# Shaping a nanobody against a Tsi6 domain-containing protein

The target, a Tsi6 domain-containing protein from Nitrospirillum: MSDDDDVHEGVIVPDLIRDALARCRRLREQWPDIATFASVHRQLDYLLKVATDPVADRSRLTDIVIGVQAAREVETIDPDLADLLHTINAWANAWAERLATLK

The starting nanobody: QVQLVETGGGLVQAGGSLRLSCAASGNISSIFIMGWFRQAPGKQRELVAAILNNGRATYADSVKGRFTISRDNTKGSVYLQMNSLKPEDTAVYYCAAHTFDSSGTQYLYWGRGTQVTVSS

The target site comprises loop residues, including H8 to V11, and helical surfaces spanning I12 to R23 and D80 to L102. Numbering is sequential along each chain. All structures and binding outcomes here come from computer prediction, not measurement.

Each candidate alters the parent sequence, the best design so far. The starting nanobody has no reliably predicted position on the target.

## Across the CDR loops

How does S102R affect the predicted favourability of binding?

Result: It is essentially unaffected. A long, positive side chain replaces serine in CDR3, but neither version docks convincingly. The change is dropped.

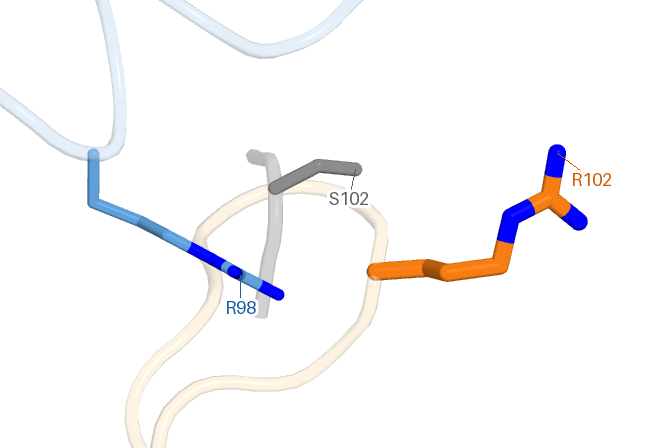
S102R near target R98, with the old binder overlaid on the new pose, the old side chain gray, the new orange and target residues blue. Here and below, any dashes link polar atoms that lie close in one sampled model; some don't hold up in repeat predictions, and the text doesn't count them.

What does G35E do to the modelled bound state?

Result: It destabilises it. A charged side chain may be hard to accommodate at this CDR1 position, though there are no dependable contacts to confirm that. Glycine stays.

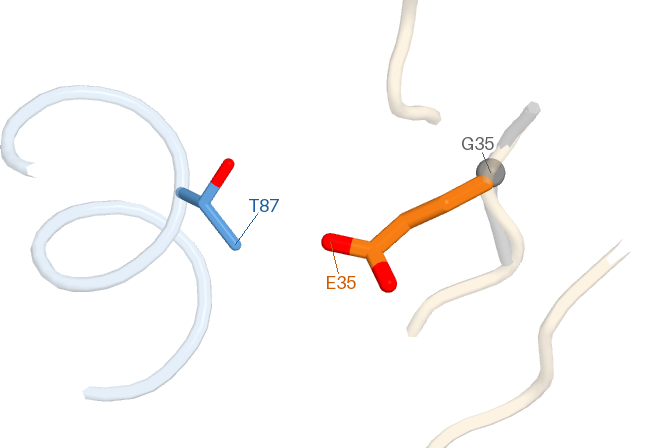
G35E near target T87, with the old binder overlaid on the new pose.

Is F32Y+A50S predicted to outperform the parent sequence at binding?

Result: No, they perform alike. Adding hydroxyls in CDR1 and CDR2 leaves the docking uncertain, and neither change is kept.

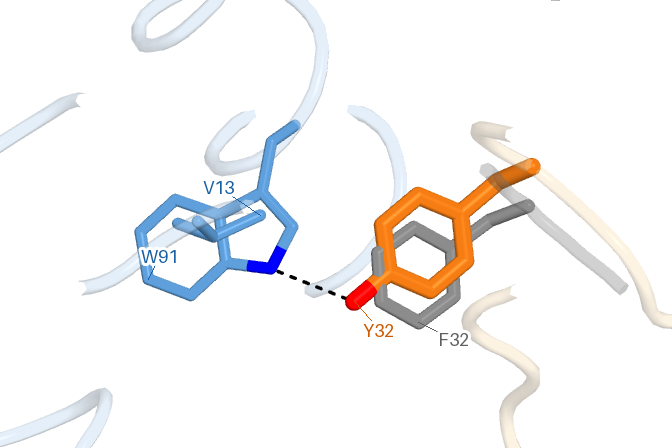
F32Y with target V13 and W91.

Does G35H tighten or loosen the modelled complex?

Result: It loosens it. Placement remains unresolved, but since histidine and glutamate both lose to glycine, binder position 35 may have little room.

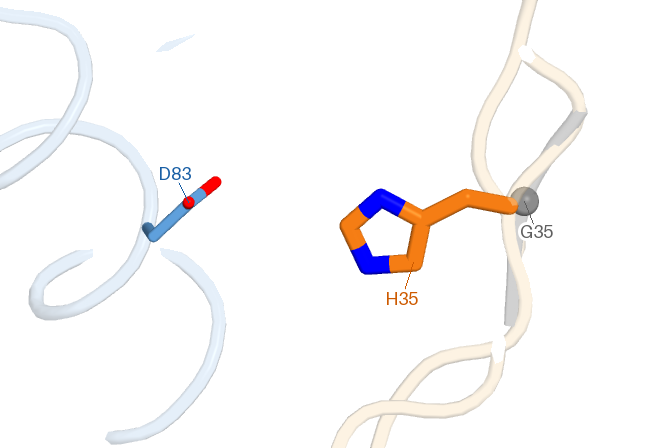
G35H near target D83, with the old binder overlaid on the new pose.

Does F100K leave predicted affinity intact?

Result: No, it drops. CDR3 trades an aromatic ring for a flexible, charged chain, with no trustworthy structure to explain the loss. The starting design remains the parent sequence.

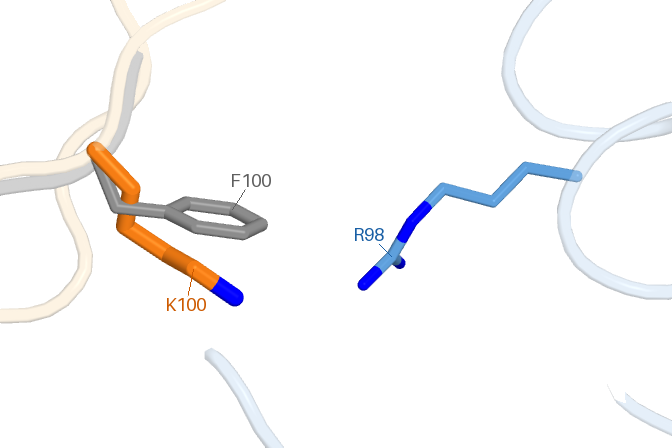
F100K near target R98, with the old binder overlaid on the new pose.

Is G104A enhancing, neutral or detrimental for predicted affinity?

Result: Enhancing, and this becomes the parent sequence. The nanobody now takes a definite position, with its A104 resting against target R98 and L99 and making a backbone hydrogen bond to target W95. Alanine's methyl offers nonpolar surface and may also steady CDR3 by restricting the backbone.

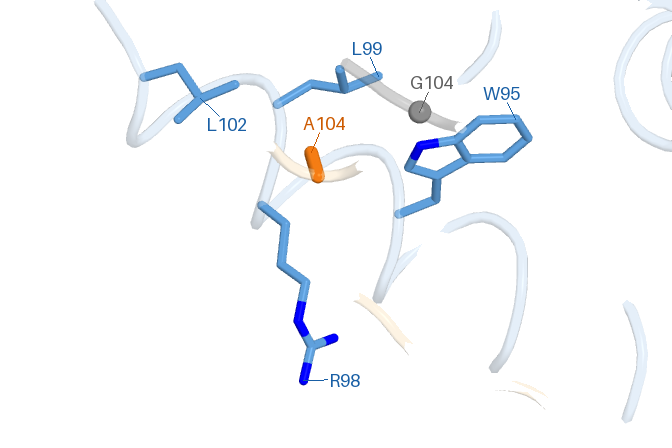
G104A with target W95, R98, L99 and L102, with the old binder overlaid on the new pose.

## CDR2 and the helix around target T87

How does L52V+R56Q affect the computed favourability of binding?

Result: It goes up, and both changes carry forward. Binder V52 keeps leucine's contact with target T87 and adds A90. Binder Q56 lies against target H86 and T87, as arginine did, and its amide also hydrogen-bonds to the backbone of target D83. Elsewhere, binder L108 meets target I12. Shorter side chains may let CDR2 fit more snugly, but neither change can be credited alone.

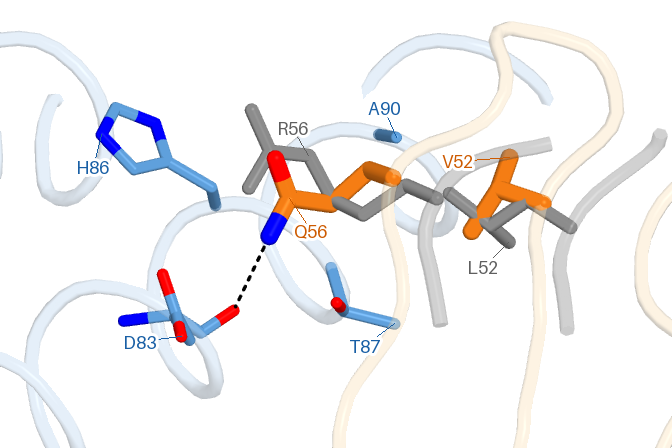
L52V+R56Q with target D83, H86, T87 and A90.

## CDR3 and the helix around target W95

How would you characterise the impact of F100L on the modelled bound state?

Result: It is destabilised, so phenylalanine stays. The ring covers target A94, W95 and R98, whereas leucine misses A94. Binder Q56 also loses its hydrogen bond, and binder L47 leaves target D15. Being hydrophobic seems insufficient here without the ring's shape and reach.

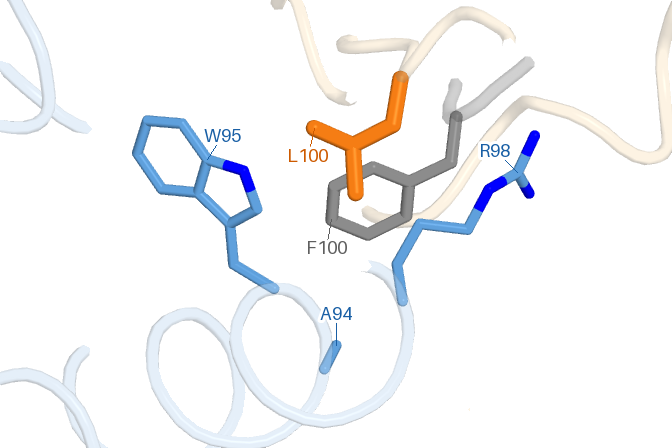
F100L with target A94, W95 and R98.

Is S103K expected to bind better than the parent sequence?

Result: No, they perform alike, and serine stays. Either residue only grazes target L102, which may explain the tolerance. Binder F37 loses contact with target G10 at no evident cost.

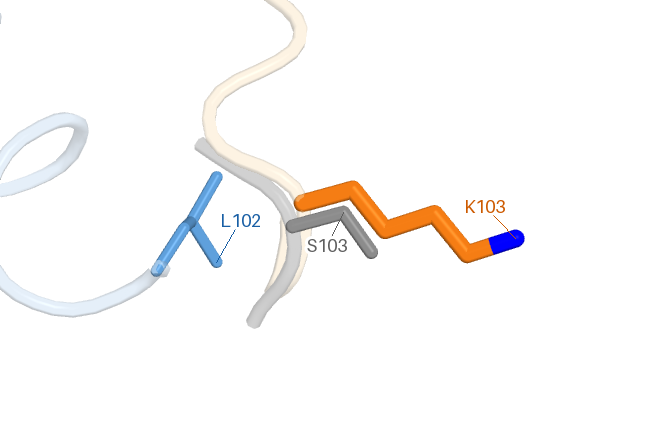
S103K with target L102.

Does A104G+Q106E tighten or loosen the computed complex?

Result: It loosens it greatly, and the pair is discarded. Binder E106 retains glutamine's hydrogen bond to target W91 and contact with W95, adding a bond to W95 and packing against W91. But binder G104 gives up alanine's backbone bond and its hold on target R98 and L99, merely brushing W95 and L102. Binder L47 also leaves target D15. Alanine's earlier benefit suggests that its removal contributes, while glutamate's own effect is unknown.

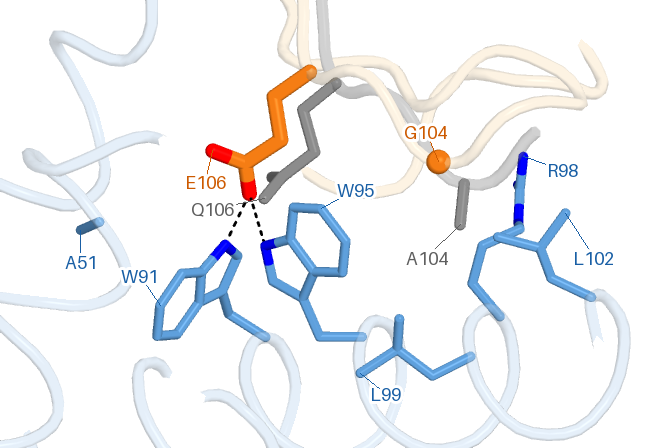
A104G+Q106E with target W91, W95, R98, L99 and L102.

## The CDRs across the target's loop and helices

Does L108D leave predicted affinity unchanged?

Result: No, it rises sharply, giving a new parent sequence. In CDR3, leucine simply rests against target V11 and I12. Aspartate hydrogen-bonds to their backbone while fitting against target G10 and I12. Backbone NH groups at the start of a helix often lack partners and welcome a carboxylate, which probably explains why a charge suits this hydrophobic-looking spot.

Meanwhile, binder F32 gains target A90 and A94, and binder Q56 gains a hydrogen bond to target D83. Binder I33, F37 and L47 lose contact with target I12, G10 and D15, respectively.

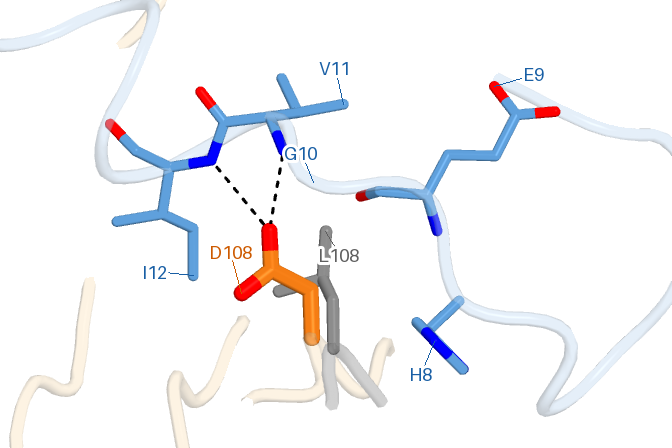
L108D with target H8, E9, G10, V11 and I12.

How would you classify V52I+F100E for predicted affinity: enhancing, neutral or detrimental?

Result: Strongly detrimental, so neither change is kept. Binder I52 only skims target T87 and A90, where valine sat against T87. Binder E100 keeps target R98 but loses the ring's contacts with W91, A94 and W95. Binder Q56 loses its bond to target D83, although binder A104 regains its backbone bond to target W95. Lost aromatic packing is a plausible cause, but the changes are not separated.

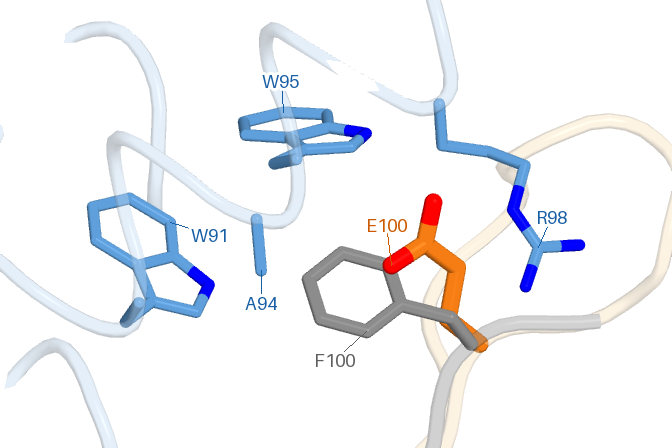
F100E with target W91, A94, W95 and R98.

What happens to the predicted favourability of binding with A96M+Y107G?

Result: It goes down, and the parent sequence stands. Binder position 96 touches target I12 either way, and binder position 107 has no persistent partner. Binder R45 even gains a salt bridge to target D15, so the contacts do not explain the decline.

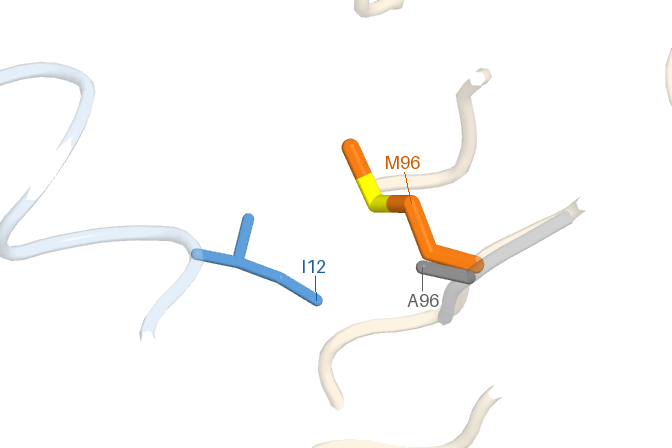
A96M with target I12.

How does the modelled bound state respond to F100W+Y107S?

Result: It is destabilised, and the pair is dropped. Tryptophan covers target W91, A94, W95 and R98, as phenylalanine does, and serine, like tyrosine, makes no lasting contact. Binder Q56 loses its bond to target D83. Either change could be responsible.

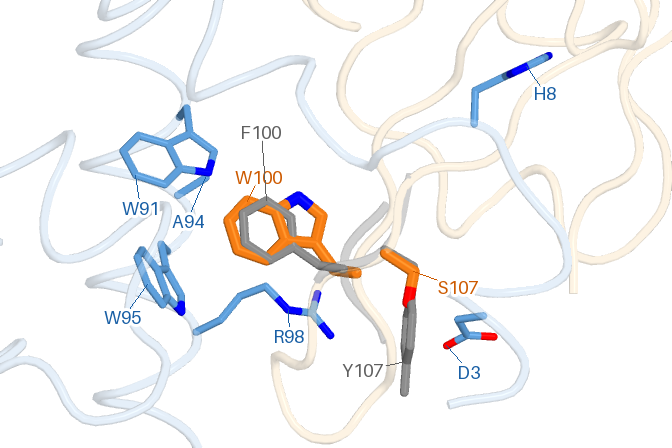
F100W+Y107S with target D3, H8, W91, A94, W95 and R98.

Does F100W alone outperform the parent sequence in predicted binding?

Result: No, it underperforms. The larger ring keeps target A94, W95 and R98 but here misses W91. Gains by binder Q56, A104 and Q106, with target D83, W95 and W91 respectively, do not compensate. Phenylalanine stays, apparently fitting better than either a smaller or a larger hydrophobic residue.

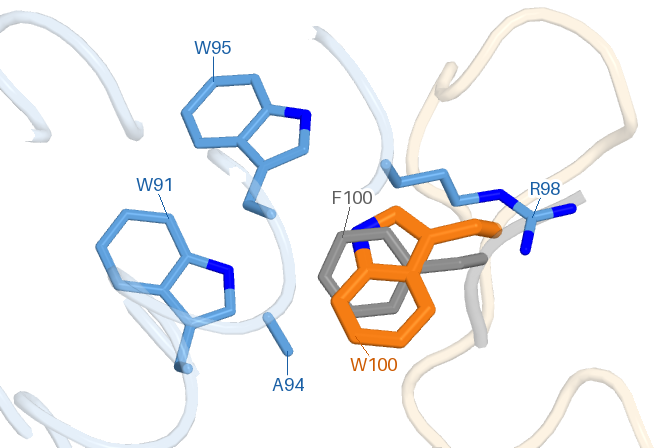
F100W with target W91, A94, W95 and R98.

Does Y107F tighten or loosen the predicted complex?

Result: It loosens it severely, so tyrosine stays. Binder Y107 has no stable target contact, yet removing its hydroxyl leaves the docking uncertain. It might support the shape of CDR3, but the candidates with glycine or serine here still docked, so the size of this loss is unexplained.

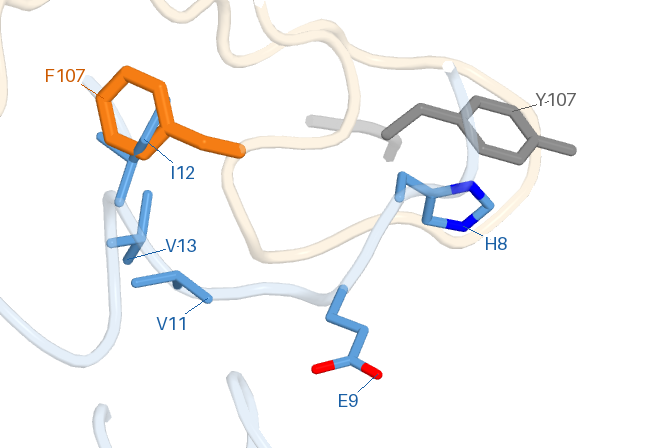
Y107F overlaid on the parent's pose, with target H8, E9, V11, I12 and V13.

Does F100Q+D108W leave computed affinity intact?

Result: No, it falls steeply, and the candidate is discarded. It removes both the ring that covers target W91, A94, W95 and R98 and the carboxylate that bonds to the backbone of target V11 and I12. No credible placement remains, and the loss cannot be divided between the changes.

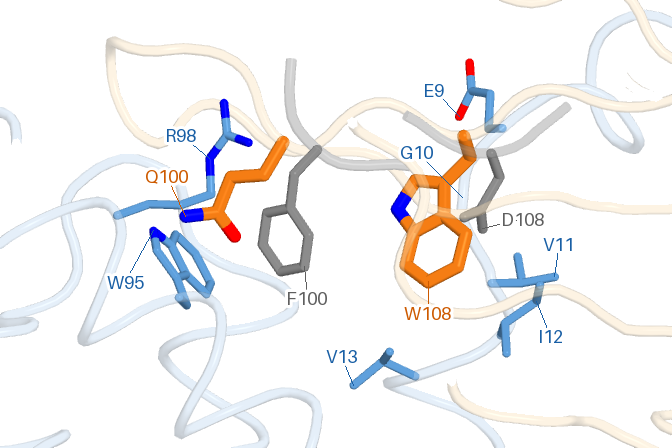
F100Q+D108W with target G10, V11, I12, W95 and R98.

## The whole interface

The best design carries L52V+R56Q+G104A+L108D: QVQLVETGGGLVQAGGSLRLSCAASGNISSIFIMGWFRQAPGKQRELVAAIVNNGQATYADSVKGRFTISRDNTKGSVYLQMNSLKPEDTAVYYCAAHTFDSSATQYDYWGRGTQVTVSS

It has a confidently modelled interface and is predicted to bind far better than the start.

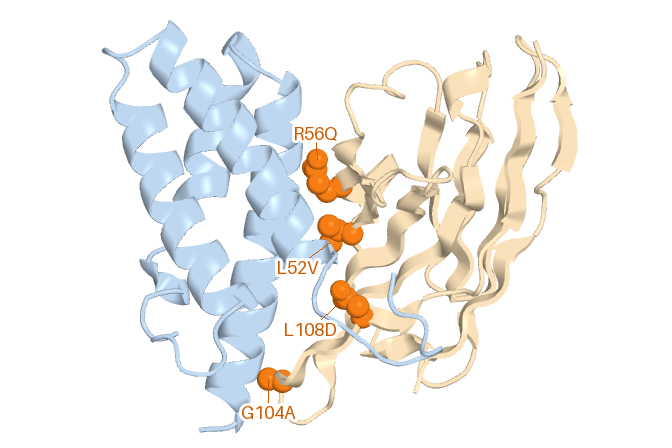
The final complex, with the target pale blue, the binder pale orange and side chains that differ from the start as orange spheres.

The predictions favour aspartate at binder position 108, meeting the backbone of target V11 and I12, and phenylalanine at binder position 100, against target W91, A94, W95 and R98. They also favour alanine at binder position 104, beside target R98 and L99, and the binder pair V52 and Q56, offering compact packing and a hydrogen-bonding amide around target T87 and D83.

Unchanged residues complete the modelled interface. Binder F32 lies against target A90, W91 and A94, and binder Q106 hydrogen-bonds to target W91. Binder F37, R45, A96, H98 and W110 surround target V11 to V13, while binder D61 and K64 form salt bridges with target R23 and D80, respectively.

On the binder, the predictions argue against replacing F100, restoring glycine at 104, or putting glutamate or histidine at 35. They also favour leaving its Y107 alone, even though that residue makes no steady contact with the target.